# Side-chain chemistry at a nanobody–nucleotidyltransferase interface

A surface that mixes oily and charged side chains poses a chemical problem: a binder has to cover the nonpolar groups without stranding nearby charges away from water. The site considered here, on a putative bacterial nucleotidyltransferase, was such a surface, with aromatic and aliphatic residues lying among aspartates, lysines and arginines.

The binder was a nanobody, whose three variable loops are called CDR1, CDR2 and CDR3. Each variant was made from the best design so far and compared with it. All interfaces were predicted, and the changes in binding were computed from them rather than measured. Residues are numbered sequentially along each chain, without an antibody numbering scheme.

Target sequence: MQLTREQVLAKLSEERDNIRRFGVRSLGLFGSVARGENSSASDLDFLVEFDRKSFDAYMDLKEYLEDLFGGPVDLVLADALKPRLREPILNEIIHAPGL

Starting nanobody: QVQLVESGGGLVQAGGSLRLSCAASGRGFFSNLMGWYRQAPGKQRELVAAIFLSYGTDYGDFVKGRFTISRGNAKNTVYLQMNSLSVEDTAVYYCAADNPFISNGDDDDEDGYDYWGQGTQVTVSS

Predicted structure:
């Protein structure tokens, strides 16, 4: 399935409360989908910040998002983001309201 | 326990090609960033190439388009296609990977990688 940026953001907005229950402080879309350059083979790329980071919360959120969008998701921890990648990602990142 | 194992090194004539492979094994491997570093005798270890999930790649300046990093579908294997090799490429090549639950995001250098392979020797003869 090929999702547009707008479809992804709309779905995130619908699921805001459920996403926040994983302890999510922020969740942003980046990468090819955020740039409008995606193909059907593109992974969805999300940048996440948790109130309290844990492997279980990360894996549970990743599985939730993969089920929600029906495809592979790359979920990136904001505090593990390397400096040379930080500015390009932050310049293209897009958040749904309340996320 | 996680191990990174390199393969594909060896002796090659200048102008030739090699393809390096690195596979992660062991329970609990999880990594966003995998890459290749190299070290020649008497020199500091330097970035050759890195790949961050499906997002992007980065190359050392000396690569100049000659090498290509890629990552396997399961994302626990990384490859380095090395073309147009010269004597200056002679070095031990190391595979590296981060653990995003340990790694500090402020480290772009080798301190930002948590797993390292034993290295594979690449020797380019003139």
């Amino acid at each position: 399935m090929q999702l547009t940026r707008e479809q992804v953001l709309a779905k995130l907005s619908e699921e805001r409360d459920n996403i926040r229950r994983f302890g999510v402080r922020s969740l942003g879309l980046f990468g090819s989908v955020a740039r409008g350059e995606n193909s059907s083979a593109s992974d969805l790329d999300f940048l996440v910040e948790f109130d309290r980071k844990s492997f279980d919360a990360y894996m549970d959120l990743k599985e939730y998002l993969e089920d929600l969008f029906g495809g592979p998701v790359d979920l990136v921890l904001a505090d593990a983001l390397k400096p040379r990648l930080r500015e390009p990602i932050l310049n293209e990142i897009i958040h749904a309201p309340g996320l | 326990q996680v191990q990174l194992v390199e393969s594909g090194g060896g002796l090659v004539q200048a102008g030739g090609s090699l393809r390096l492979s690195c596979a992660a094994s062991g329970r609990g491997f999880f990594s966003n960033l995998m890459g290749w570093y190299r070290q020649a005798p008497g020199k500091q270890r330097e970035l050759v190439a890195a790949i961050f999930l499906s997002y992007g790649t980065d190359y050392g300046d000396f690569v100049k388009g000659r090498f290509t990093i890629s990552r396997g579908n399961a994302k626990n294997t990384v490859y380095l296609q090395m073309n147009s090799l010269s004597v200056e490429d002679t070095a031990v090549y190391y595979c590296a990977a981060d653990n995003p639950f340990i790694s500090n995001g402020d480290d772009d250098d080798e301190d930002g990688y948590d797993y390292w392979g034993q290295g594979t020797q690449v020797t380019v003869s003139s």

## L33R

The CDR1 replacement L33R was predicted to impair binding. The leucine had rested against target K82, whereas the arginine variant could not be placed reliably on the target. Lysine offers a hydrocarbon stem for packing but ends in a positive charge, so an arginine beside it may have been repelled.

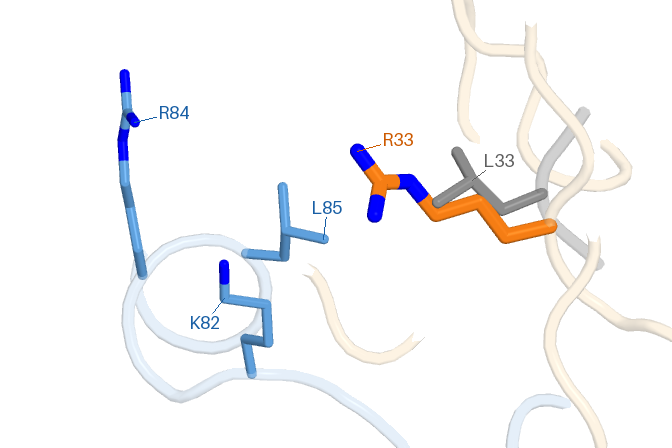
L33R near target K82, R84 and L85, with the old side chain in gray, the new one in orange and target residues in blue. In every panel, a dashed line is a polar contact in that particular model; some don't hold up in repeat predictions, and the text doesn't count them.

## N32P

One position earlier, N32P ranked lower than the starting design. The asparagine had only grazed target Y58, L75 and L77, yet proline left the binding geometry uncertain. Proline restricts the backbone and lacks an amide hydrogen, so the cost may have come from reshaping CDR1.

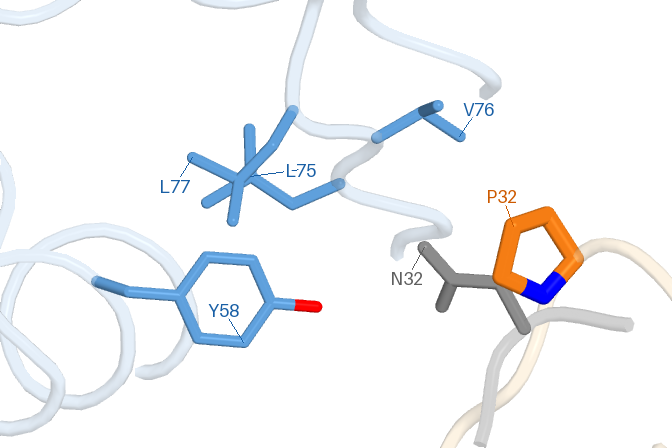
N32P beside target Y58, L75, V76 and L77.

## F101I

In CDR3, F101I was predicted to be neutral, and the starting design was retained. Phenylalanine had lain against target K53, S54, F55, Y58 and L77. Isoleucine still packed against S54 and F55, and the backbones of binder residues 101 and 103 formed hydrogen bonds to target K53. These may have offset the reduced packing and the loss of a salt bridge between binder D106 and target R86.

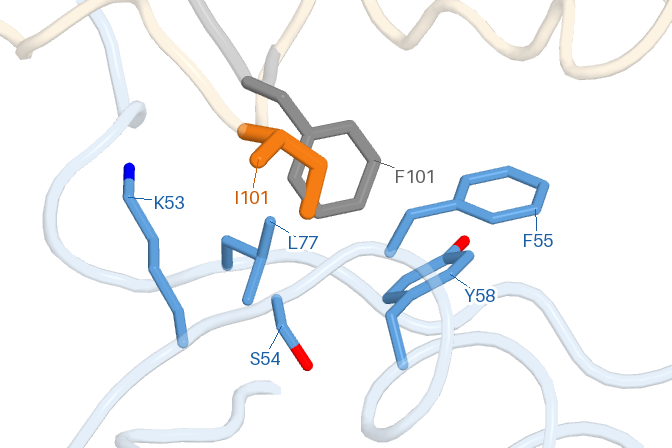
F101I among target K53, S54, F55, Y58 and L77.

## G56I/D58T

The CDR2 pair G56I/D58T was predicted to stabilize the complex and became the best design so far. Glycine had made no lasting contact, while isoleucine reached target L85 and I89. Threonine gave up the aspartate's salt bridge to target R84 and only brushed that residue.

Neighboring contacts shifted too: binder L53 gained packing against target F30 and V76, while binder Y55 lost its packing against target F30 and I89. Added nonpolar burial plausibly outweighed the lost contacts, but neither replacement was tested alone.

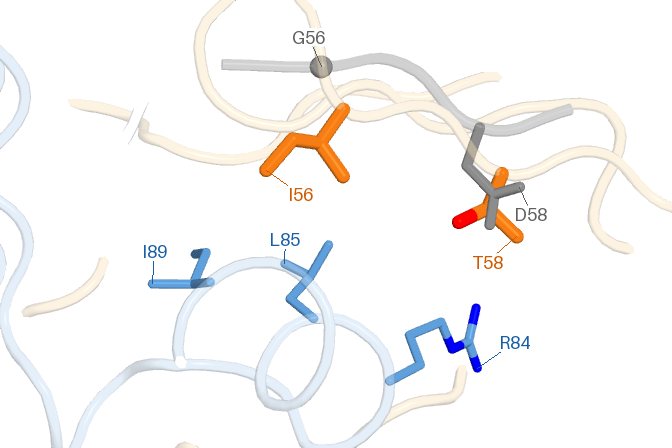
G56I/D58T with target R84, L85 and I89.

## L53A/G112E

Combining L53A in CDR2 with G112E in CDR3 was predicted to be strongly deleterious. Leucine had covered target F30, D74 and V76, but alanine scarcely reached the surface. Glutamate formed a salt bridge with target K82 in place of glycine's backbone hydrogen bond, and binder G105 and D106 lost their links to target R86. Either replacement could have been responsible, and the new salt bridge did not rescue the pair.

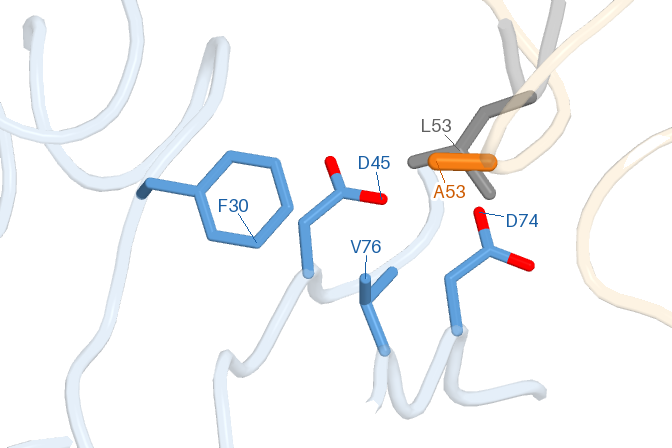
L53A facing target F30, D45, D74 and V76.

## F52H

The variant carrying F52H in CDR2 ranked lower. Histidine preserved the contacts with target V76, L81 and L85 but lost I89, and neighboring binder L53 came away from target F30 and V76. Although histidine is also a flat ring, its nitrogens favor water or hydrogen-bond partners, which probably made it a poorer match for this aliphatic patch.

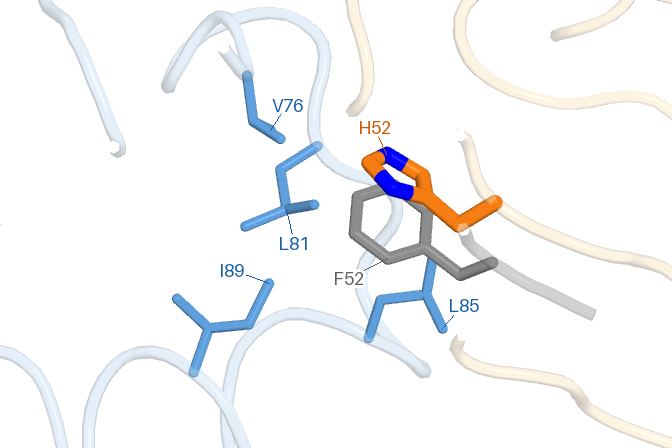
F52H against target V76, L81, L85 and I89.

## Y55R/F101I

Y55R/F101I, spanning CDR2 and CDR3, was predicted to impair binding severely. Binder Y55 had packed against target D45 and hydrogen-bonded to it, while F101 had occupied the patch around target F55 and Y58. No dependable arrangement emerged for the variant, so its contacts could not be read. The earlier neutrality of F101I pointed toward Y55R as the cause, although that comparison predated G56I/D58T.

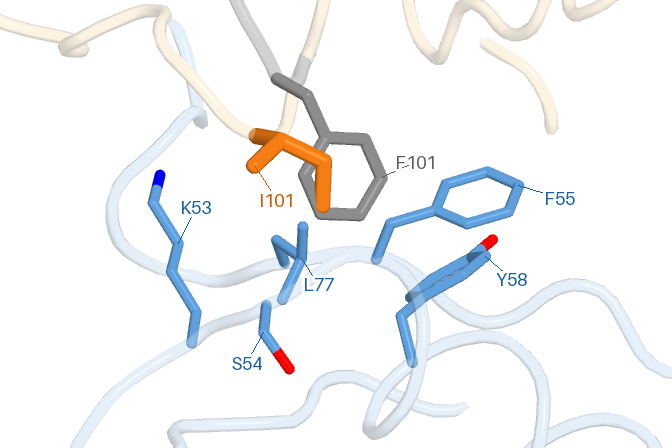
F101I with target K53, S54, F55, Y58 and L77.

## G105D/D106S

The adjacent CDR3 replacements G105D/D106S were predicted to be harmful. Both original residues had engaged target R86, glycine through its backbone and aspartate through a salt bridge. Neither successor held a persistent contact, and binder D108 lost interactions with target P83 and R84, although binder D98 gained a salt bridge to target K82. The loop's net charge was unchanged, which suggested that charge placement or glycine's flexibility mattered.

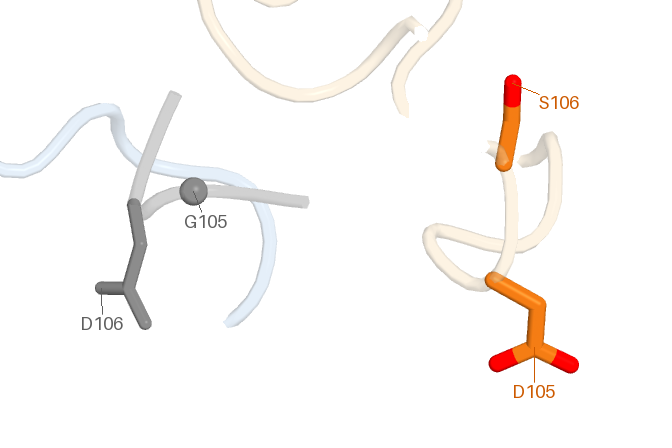
G105D/D106S, with the previous binder overlaid on the new pose and no target residue near enough to draw.

## G112Q

G112Q, later in CDR3, was predicted to destabilize the complex. Glycine's backbone hydrogen bond to target K82 gave way to a glancing contact, and binder G105 and D106 again let go of target R86. The same links had vanished in the variant containing G112E, so a side chain at position 112 may have altered the loop's conformation.

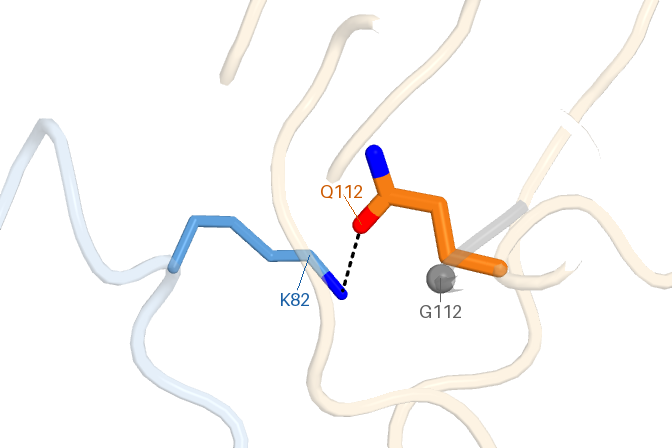
G112Q next to target K82.

## D107L

The CDR3 replacement D107L was predicted to improve binding and was carried forward. Aspartate had only skimmed target K82 and P83, whereas leucine settled against K82, R84 and L85. Elsewhere, binder D98 gained a salt bridge to target K82 and binder N104 reached target A80, while CDR2 lost some packing against target L81 and I89.

An acid might seem the natural partner for this basic stretch, but the aspartate had formed no salt bridge. Leucine probably made better use of the hydrocarbon portions of the lysine and arginine.

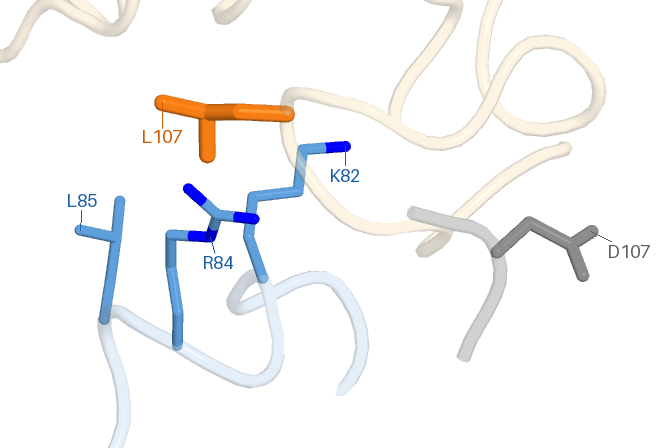
D107L near target K82, R84 and L85, with the previous binder overlaid on the new pose.

## F101N

With F101N in CDR3, the design ranked far lower. Phenylalanine had spanned target K53, S54, F55, Y58 and L77, and the asparagine variant had no trustworthy placement. Since isoleucine alone had been tolerated here, the likely requirement was nonpolar bulk, which a small polar amide could not supply.

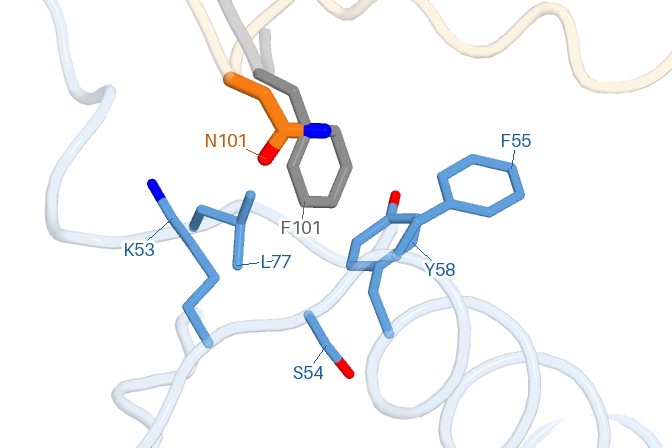
F101N amid target K53, S54, F55, Y58 and L77.

## G105P

G105P was predicted to be deleterious. In the best design so far, this CDR3 glycine lay at the fringe of target K82 and P83, and proline did the same. The contacts did not explain the result, though proline may have excluded a backbone shape available to glycine.

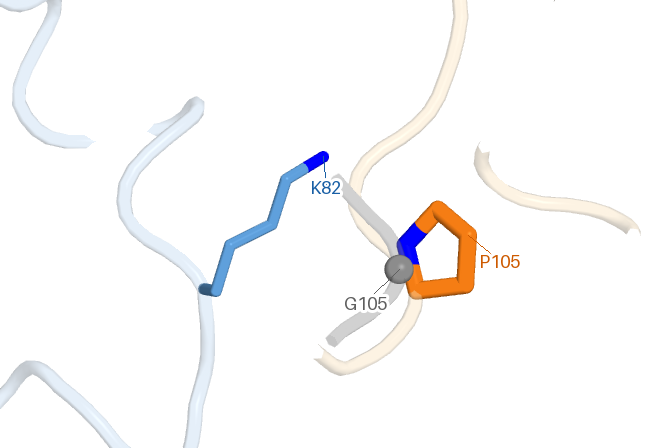
G105P close to target K82.

## I56M

Back in CDR2, I56M ranked lower. Both side chains packed against target L85, but their neighbors rearranged. Binder Y55 traded its hydrogen bond to target D45 for contacts with target F30, I89 and E92, and binder L53 lost target V76. Isoleucine branches close to the backbone and may have held the local packing in place better than flexible methionine.

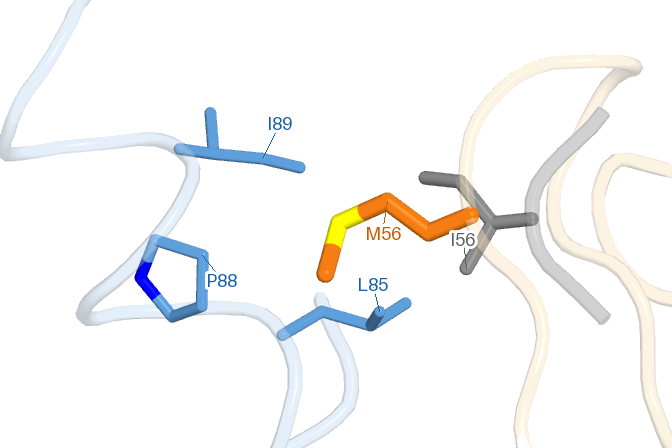
I56M alongside target L85, P88 and I89.

## D108W

The CDR3 replacement D108W was predicted to impair binding. Tryptophan lay against target R84 but could not reproduce the aspartate's salt bridge, and binder D106 lost its hydrogen bond to the R84 backbone. The contrast with D107L was instructive: this aspartate already had a charged partner, and added bulk apparently did not repay its loss.

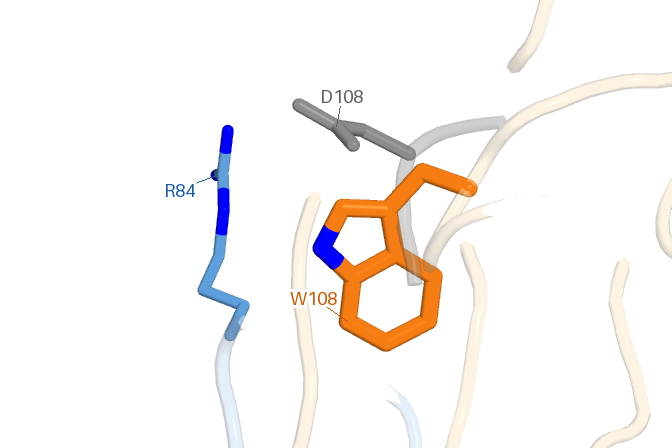
D108W beside target R84.

## L53N/D106M

Together, L53N in CDR2 and D106M in CDR3 were predicted to destabilize the complex greatly. Leucine had packed against target F30, D74 and V76. Aspartate had contacted target P83 and held R84 through a salt bridge and a hydrogen bond to its backbone. The variant's position on the target was unresolved. One replacement made a packing residue polar and the other removed a paired charge, so both could have contributed.

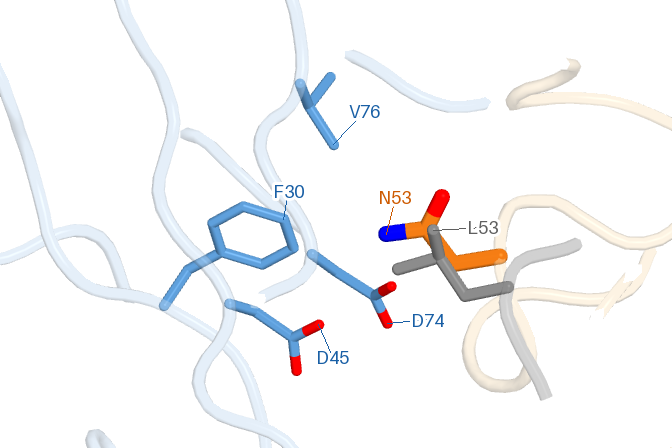
L53N near target F30, D45, D74 and V76.

## F30I

In the binder's CDR1, F30I was predicted to be beneficial and joined the best design so far. Phenylalanine had packed only against target Y58, while isoleucine met F55, Y58 and M59 on the target's helical surface. The smaller, branched side chain probably nestled among these residues more readily than a rigid ring could.

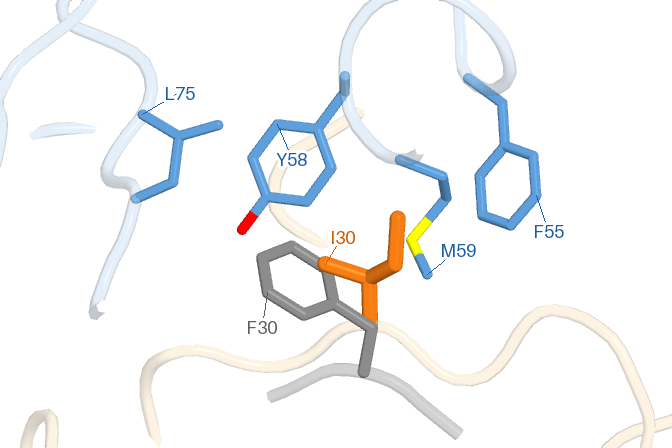
Binder F30I with target F55, Y58, M59 and L75.

## N104Y

N104Y in CDR3 was predicted to be harmful. Asparagine had hydrogen-bonded to the backbone of target D79 and rested against A80. Tyrosine kept neither interaction, instead bonding to target K82 through its own backbone, and binder D98 lost its salt bridge to K82. A compact amide seemed to suit this target loop better than a large ring.

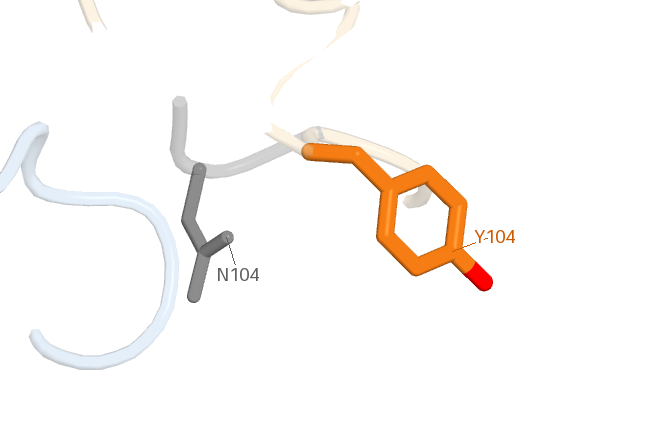
N104Y, with the previous binder superimposed on the new pose and no target residue within drawing range.

## I30F/G105S

The variant I30F/G105S ranked far lower. Restoring phenylalanine in CDR1 removed the packing against target F55 and M59, leaving Y58. Serine in CDR3, like glycine, made only slight contact with target K82 and P83. Undoing F30I probably explained part of the decline, and its size hinted at a further cost from losing glycine, although G105S was not tested alone.

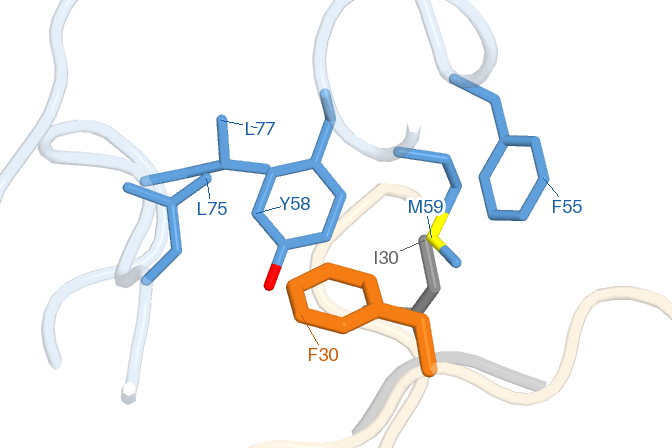
Binder I30F with target F55, Y58, M59, L75 and L77.

## F30I/G56I/D58T/D107L

The best design overall carried F30I/G56I/D58T/D107L. It ranked far higher than the starting nanobody, and its interface was predicted with confidence.

Final nanobody: QVQLVESGGGLVQAGGSLRLSCAASGRGFISNLMGWYRQAPGKQRELVAAIFLSYITTYGDFVKGRFTISRGNAKNTVYLQMNSLSVEDTAVYYCAADNPFISNGDLDDEDGYDYWGQGTQVTVSS

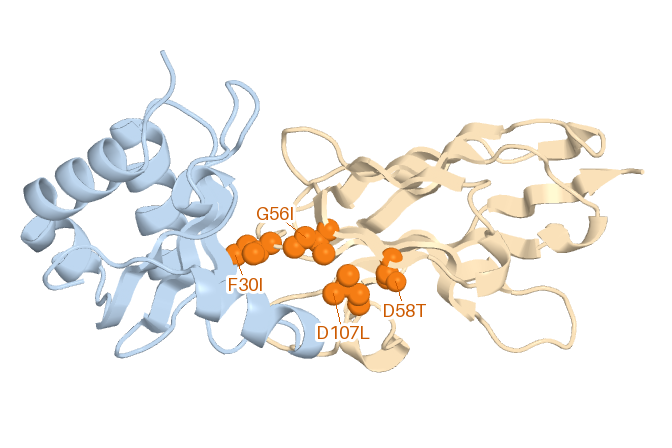
The final complex, with the target in pale blue, the binder in pale orange and side chains that differ from the start as orange spheres.

## What the predictions favored

The predictions favored nonpolar side chains shaped to each patch. Around target F55 and Y58, binder position 30 preferred isoleucine to phenylalanine, while position 101 accepted phenylalanine or, in the starting design, isoleucine. Across target F30, V76 and L85, the favored CDR2 combination was F52, L53 and I56, with binder Y55 hydrogen-bonded to target D45. Leucines at binder positions 33 and 107 packed against target K82, the latter also reaching R84 and L85.

Polar residues were favored where they had specific partners: binder N104 with the target D79 backbone, and binder D106 and D108 near target R84, although D108 was not among the final design's main contacts. Salt bridges from binder D98 to target K82 and from framework K75 to target D43 and D74 were also modelled, but were never probed by replacement.

The predictions argued against polar or charged replacements at binder positions 33, 52 and 101, proline at 32 or 105, and large rings at 104 or 108. They also favored keeping glycine at 105 and 112, probably for loop shape. Support for retaining binder L53, Y55 and D106 was less direct, because each was replaced only as part of a pair.